Student: The target is the Helicobacter ATP-dependent Clp protease adapter protein ClpS: MAMALTSSQEMTLTKISEPIMASVIILNDDYTPMDFVINILMSVFEKNQDQATQIMLEVHHKGSGVCGIYPYDIAELKLQIAREKTKTAQLPLQLELQIL

The starting nanobody, numbered sequentially along its chain, is: EVQLVESGGGLVQPGGSLRLSCAASGFDIDSNLLSWVRQAPGKGLEWVADIFLGRPFPYYVDSVKGRFTISRDNAKKSLYLQMNSLRAEDTAVYYCARPPDKGLWGRNNLHRGQGTLVTVSS

This is the structural model for those sequences.
């Protein structure tokens, strides 16, 4: 009974169900400690220490970089968590959301 | 005061090698992010290589991986860039640099010297 969807209904459901993906972007500034950036990348964006350090340095070099790519609602949540941690630390770190 | 003085630049043919040196003073060389950055004619600054806080693995921009090696000698307070298999696109003024404040990740107002010119040409 639960597996009795027709081929047409199954294809329609598949086409409707596409997630919007987004990047979380982190911006360089002159006042945020490197260790804080590494800690955000690890704790919020689930990078290991080597990955987080590499992203931190890339952002230092280029001015901005990608923390990660997620479904929109997850990216928005991670952005909010990172902004709350930044506000608590009283730092000027800026993050942005870029819909893909 | 923080001072960084680059040397070792010159004219080399493609495929050649150079070793750049940076004499550092006024700060603890082994507890900072230290970099080589370069500026090609008419272009902005490009970070080439970094040594960061005792990490065993330096960072390199993709275009120099396998050709350039950054190193430091804490006793001599010096940073080096060994450049092998040089190409015309490596032509630039090379600076050794550190951020203006220890531990912060800012890319503006770097401490750097006057630079040393590397020209790669036939």
């Amino acid at each position: 009974m639960a597996m009795a969807l027709t081929s047409s209904q199954e294809m329609t459901l598949t086409k409707i169900s596409e997630p919007i993906m987004a990047s979380v972007i982190i911006l360089n500034d002159d006042y945020t400690p490197m260790d804080f950036v590494i800690n955000i990348l690890m704790s919020v964006f689930e990078k290991n220490q080597d990955q987080a350090t590499q992203i931190m340095l890339e952002v230092h070099h280029k001015g901005s970089g990608v923390c990660g790519i997620y479904p929109y609602d997850i990216a928005e949540l991670k952005l909010q968590i990172a902004r709350e941690k930044t506000k608590t630390a009283q730092l000027p770190l800026q993050l942005e959301l870029q819909i893909l | 005061e923080v001072q960084l003085v680059e040397s070792g630049g010159g004219l080399v043919q493609p495929g050649g090698s150079l070793r750049l040196s940076c004499a550092a003073s006024g700060f603890d060389i082994d507890s900072n992010l230290l970099s080589w950055v370069r500026q090609a004619p008419g272009k902005g600054l490009e970070w080439v290589a970094d040594i960061f806080l005792g990490r065993p693995f330096p960072y390199y921009v993709d275009s120099v991986k396998g050709r350039f090696t950054i190193s430091r000698d804490n006793a001599k307070k010096s940073l080096y860039l060994q450049m092998n298999s040089l190409r015309a696109e490596d032509t630039a003024v090379y600076y050794c640099a550190r951020p203006p404040d220890k531990g912060l990740w800012g890319r503006n107002n770097l401490h750097r010297g006057q630079g040393t010119l590397v020209t790669v040409s036939s």

Tutor: Every structure here, and every gain, loss or tie, is computed rather than measured.

Student: Would the binder edits Y59L, P99N and R107N together help or hurt the interaction?

Tutor: Hurt badly, the predictions say. Originally Y59 rests against target H61, P99 grazes target M34 and H60, and R107 hydrogen-bonds to the backbone of target H60 and H61. The variant cannot be placed reliably, and no single edit can be blamed. The starting design remains the current lead.

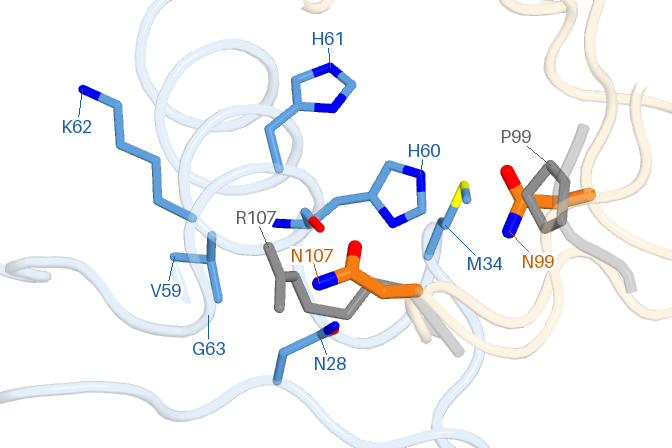
R107N and P99N, with old side chains in gray, new ones in orange, and target residues including N28, M34, H60 and H61 in blue. These views use one predicted model apiece and draw its polar contacts as dashes; some don't hold up in repeat predictions, and the text doesn't count them.

Student: Is F57V a gain or a loss for binding?

Tutor: A predicted wash. Binder F57 has no steady contact, and valine only brushes target Q54 and L57, so this side chain probably contributes little in this pose. The edit is not kept.

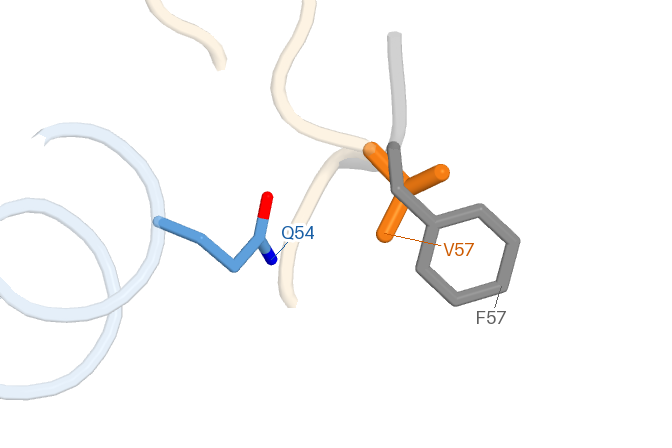
F57V near target Q54, with the old binder laid onto the new pose.

Student: Is the effect of G103V on affinity positive, negative or null?

Tutor: Negative, as modelled, so glycine stays. Either residue makes a backbone hydrogen bond with target M34. Nearby in CDR3, however, binder W105 trades its bond to the backbone of target D29 for one to M56, suggesting that valine disturbs how the loop sits.

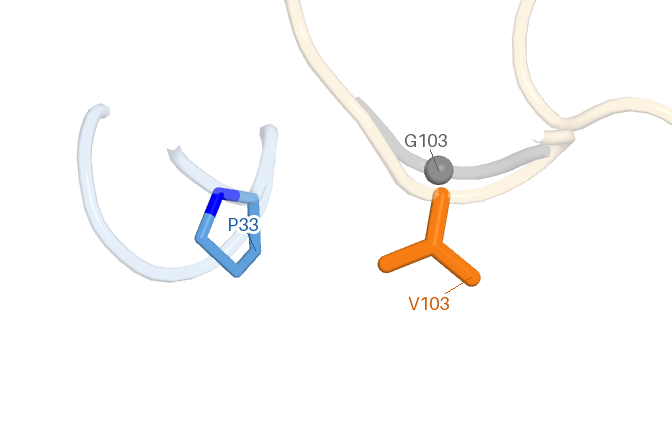
G103V beside target P33.

Student: What is your best estimate: does L104I strengthen, weaken or preserve binding?

Tutor: Strengthens, by this prediction. Leucine lies against target Y31 and P33. Isoleucine keeps both and adds T32, while binder W105 settles against target D29. Branching closer to the backbone may fit this target loop better. This variant becomes the current lead.

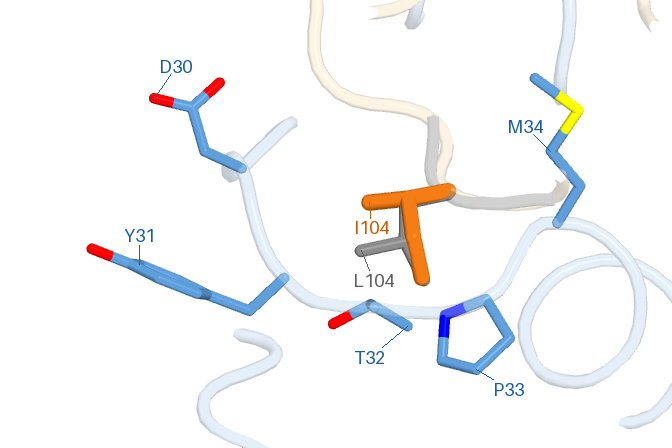
L104I along target D30, Y31, T32, P33 and M34.

Student: How does G103R change binding?

Tutor: It sharply erodes predicted binding and is dropped. The backbone bond to target M34 survives, but the arginine side chain finds no partner. Binder I104 gains contact with target D30, and binder W105 loses its packing against target D29. These small shifts hardly explain so large a loss.

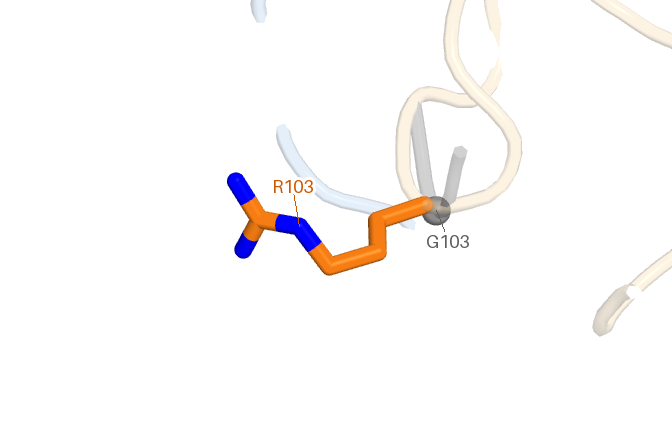
G103R, with no target residue close enough to draw.

Student: Would G106S help or hurt?

Tutor: It is predicted to help. Glycine's backbone bonds to target D29 and H60 give way to serine touching and hydrogen-bonding with target D30. A small hydroxyl suits a carboxylate, which may outweigh those bonds and some packing lost elsewhere. S106 joins I104 in the current lead.

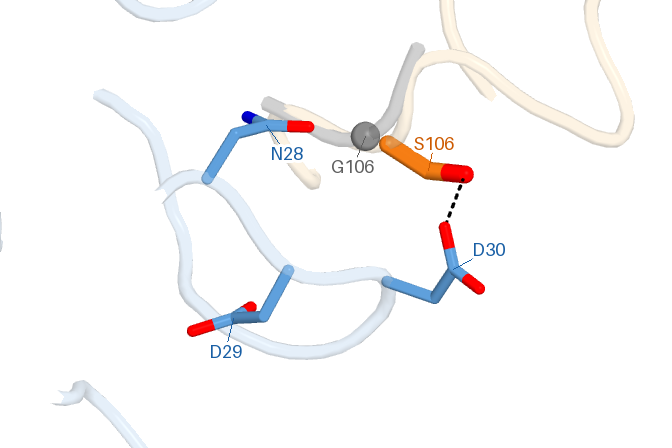
G106S beside target N28, D29 and D30.

Student: With S106 in place, is G103R a gain or a loss?

Tutor: A large computed loss, so glycine stays. Position 103 still makes only its backbone bond to target M34. Binder F52, R55 and F57 even gain contacts, so the contacts do not account for this result.

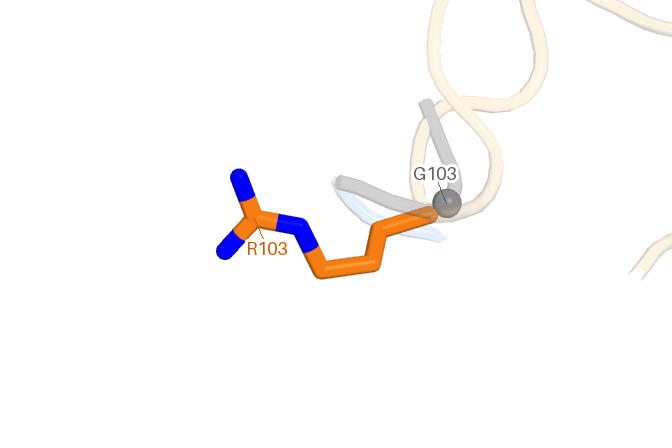
G103R, with no target residue within drawing range.

Student: Is the effect of P99T positive, negative or null?

Tutor: Strongly negative in the prediction. Proline leans on target M34, whereas threonine only skims M34 and H60, and binder F52 loses target T53. Proline's rigid ring may also help shape CDR3. It stays.

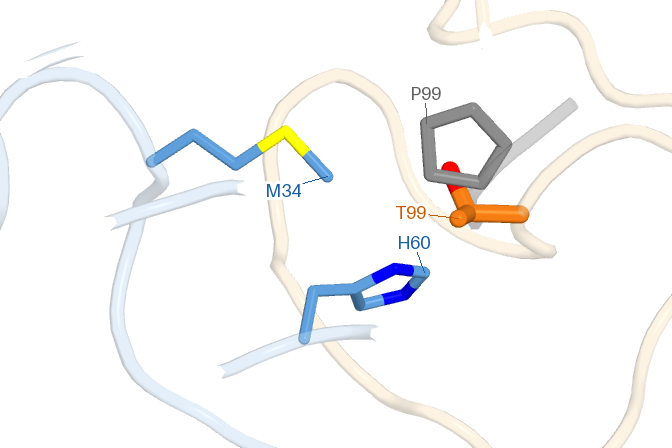
P99T near target M34 and H60.

Student: Would you estimate that N108F strengthens, weakens or preserves binding?

Tutor: Weakens, by the computed estimate. Asparagine sits against target D30 and hydrogen-bonds to it. Phenylalanine cannot make that side-chain bond and scarcely reaches D30. Despite contacts gained elsewhere, a polar partner seems preferable here, and the edit is dropped.

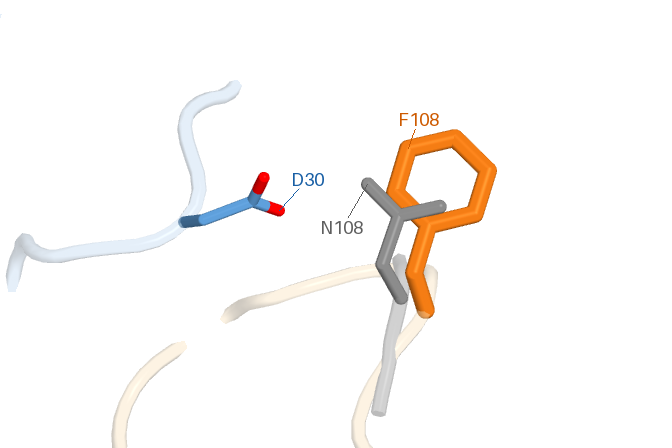
N108F beside target D30.

Student: Briefly, how do Y59T, P99I and I104K together change binding?

Tutor: They severely erode predicted binding. In the current lead, Y59 meets target H61, P99 meets target M34, and I104 covers target Y31 through P33. With all three replaced, no trustworthy pose emerges, and their effects cannot be separated. None is kept.

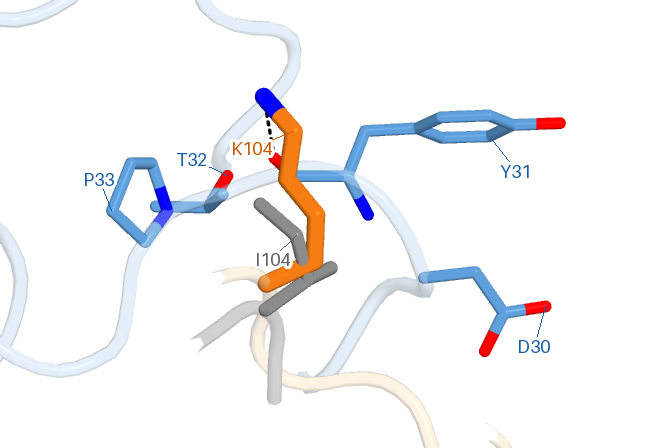
I104K with target D30, Y31, T32 and P33.

Student: Would P58T, G103R and N108T together help or hurt?

Tutor: Help, as modelled, and all three enter the current lead. Where proline had no steady contact, binder T58 bonds through its backbone to target Q54. Binder R103 keeps the backbone bond to target M34, and T108 preserves the hydrogen bond to target D30. Elsewhere, binder W47 gains a backbone bond to target H61, while binder P99 loses its packing against target M34. Arginine alone was harmful in earlier variants, so context appears to matter, but no single edit can take the credit.

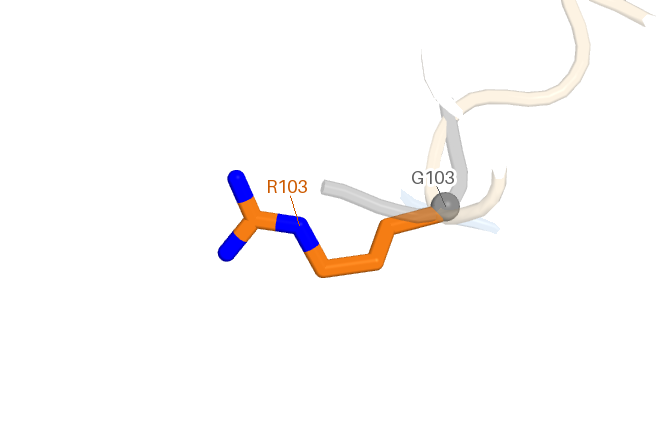
G103R, with no target residue near enough to show.

Student: Is F52W a gain or a loss?

Tutor: A heavy predicted loss. Phenylalanine nestles among target M34, T53, M56 and L57. Tryptophan reaches target I38 but gives up L57, and binder R107 loses target G63. The larger ring probably fits these helices less well, so F52 stays.

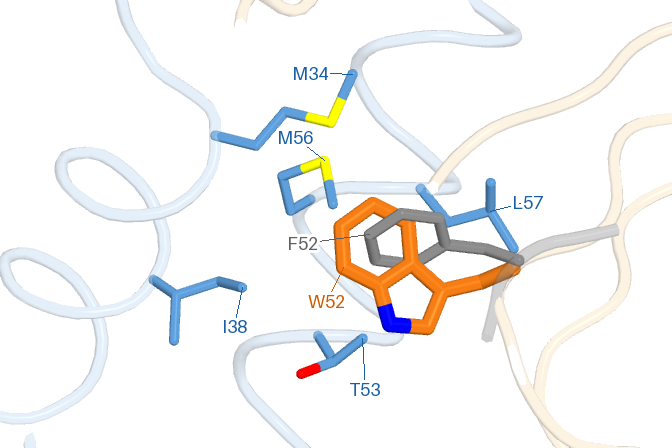
F52W among target M34, I38, T53, M56 and L57.

Student: Is the effect of W105G on affinity positive, negative or null?

Tutor: Predicted to be strongly negative. Tryptophan fills a largely hydrophobic pocket that includes target I26, L27, M34, V37, M56, V59 and L93, and it hydrogen-bonds to target D29. Glycine retains only a backbone bond to target N28, presumably leaving the pocket empty. W105 stays.

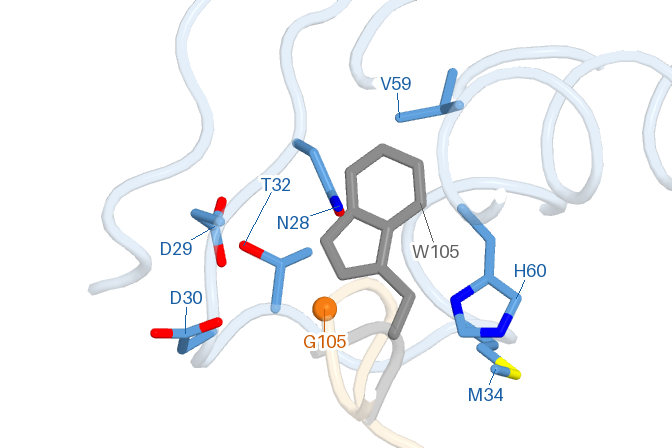
W105G with target residues including N28, D29, M34, V59 and H60.

Student: Does R103W strengthen, weaken or preserve binding, by your estimate?

Tutor: It is expected to weaken it greatly, so arginine stays. Both residues make the same backbone bond to target M34. Binder R107 loses contact with target G63, but that seems too little to explain the drop.

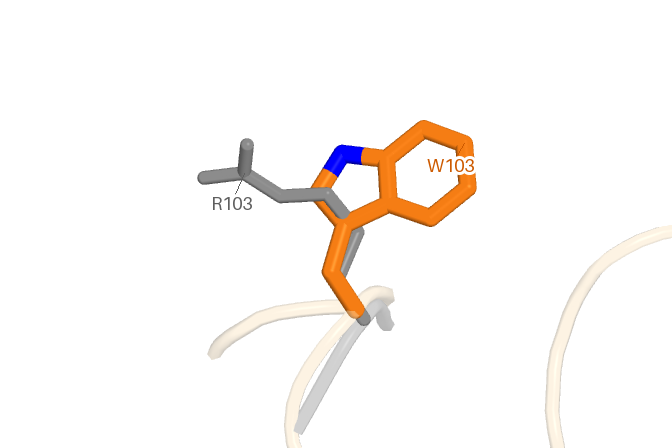
R103W, with no target residue close enough to appear.

Student: How does L33S change binding?

Tutor: It erodes modelled binding drastically and is dropped. This CDR1 leucine bridges target M34, L57 and H60. Small, polar serine probably cannot replace that hydrophobic surface, though the variant gives no dependable pose to inspect.

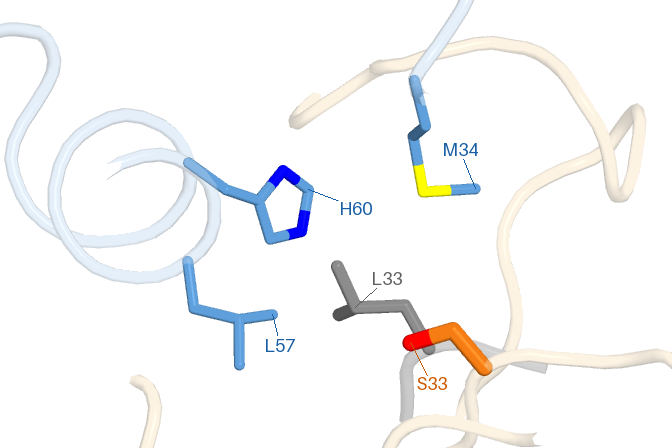
L33S near target M34, L57 and H60.

Student: Would Y59R help or hurt?

Tutor: Hurt a great deal, by prediction. Tyrosine now lies along target L57, E58, H61 and K62. Arginine forms a salt bridge with E58 but loses K62, and binder W47 and S106 lose backbone bonds they currently make to target H61 and H60. The charge pair apparently cannot replace the ring's fit, so Y59 stays.

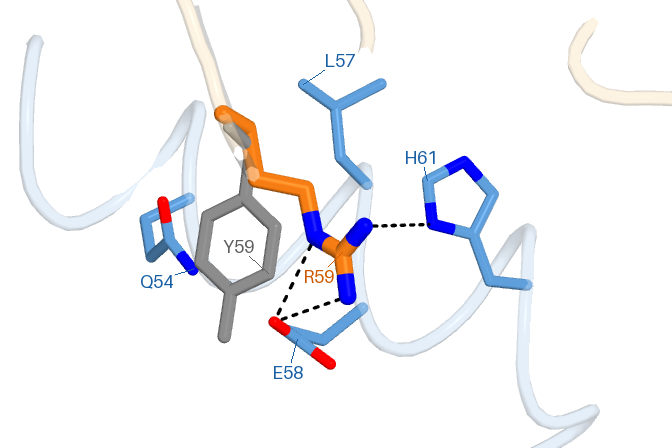
Y59R near target Q54, L57, E58 and H61, with the old binder laid onto the new pose.

Student: Is R55T a gain or a loss?

Tutor: A predicted loss. Binder R55 forms a salt bridge with target D50, while the shorter, neutral threonine makes no lasting contact. Binder F52 also loses target L57. The missing charge pair is a likely cause, and R55 stays.

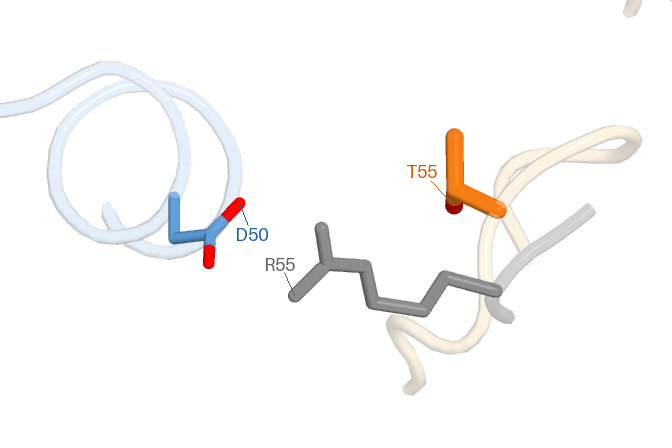
R55T near target D50.

Student: Is the combined effect of F52W, L53R and F57V positive, negative or null?

Tutor: Negative, as computed. Binder W52 again swaps target L57 for I38. Binder L53 only grazed target T53, while arginine pairs with target D35. Binder V57 keeps the contacts phenylalanine now has with target D50, T53 and Q54. But the pose shifts: binder L33 and W47 lose target H60, and binder K65 approaches the like-charged target K62. That rearrangement may outweigh the new salt bridge, and none of the edits is kept.

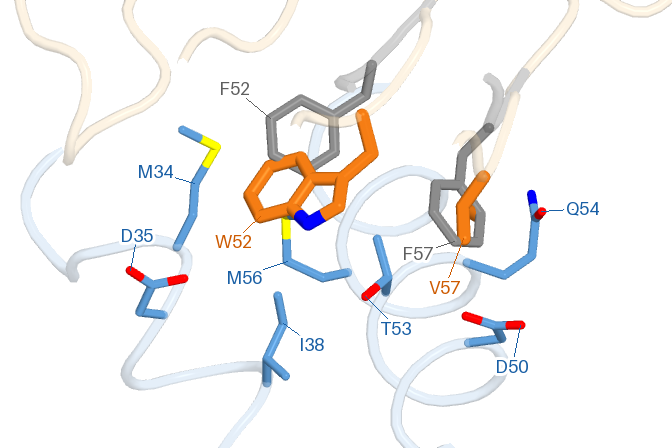
F52W and F57V with target residues including M34, I38, D50, T53 and Q54.

Student: Which design is best overall?

Tutor: The one carrying P58T, G103R, L104I, G106S and N108T. It has a confidently modelled interface and is predicted to bind far better than the start: EVQLVESGGGLVQPGGSLRLSCAASGFDIDSNLLSWVRQAPGKGLEWVADIFLGRPFTYYVDSVKGRFTISRDNAKKSLYLQMNSLRAEDTAVYYCARPPDKRIWSRTNLHRGQGTLVTVSS

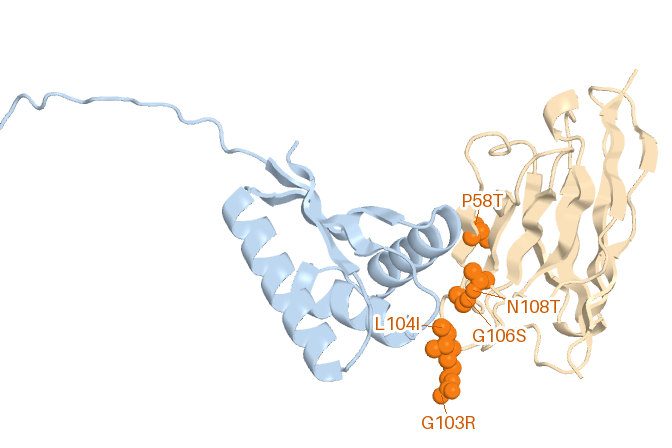
The final complex, with the target in pale blue, the binder in pale orange, and side chains that differ from the start as orange spheres.

Student: What does this target want from a binder?

Tutor: The predictions favor a CDR3 anchored by tryptophan at 105 in the hydrophobic pocket, with isoleucine at 104 along target Y31 through P33. They favor small polar side chains at 106 and 108 that hydrogen-bond to target D30, and proline at 99. Binder R107 holds the backbone of target H60 and H61, though no variant tests it alone.

Against the target's helices, they favor leucine at binder position 33, phenylalanine at 52, tyrosine at 59, and arginine at 55 opposite target D50.

They disfavor stripping away the side chains at 33 or 105, enlarging 52, placing phenylalanine at 108, or trading good packing for a new salt bridge. Position 103 needs care: it contacts the target through its backbone, every lone edit there lowers predicted binding, and arginine is carried forward only alongside T58 and T108.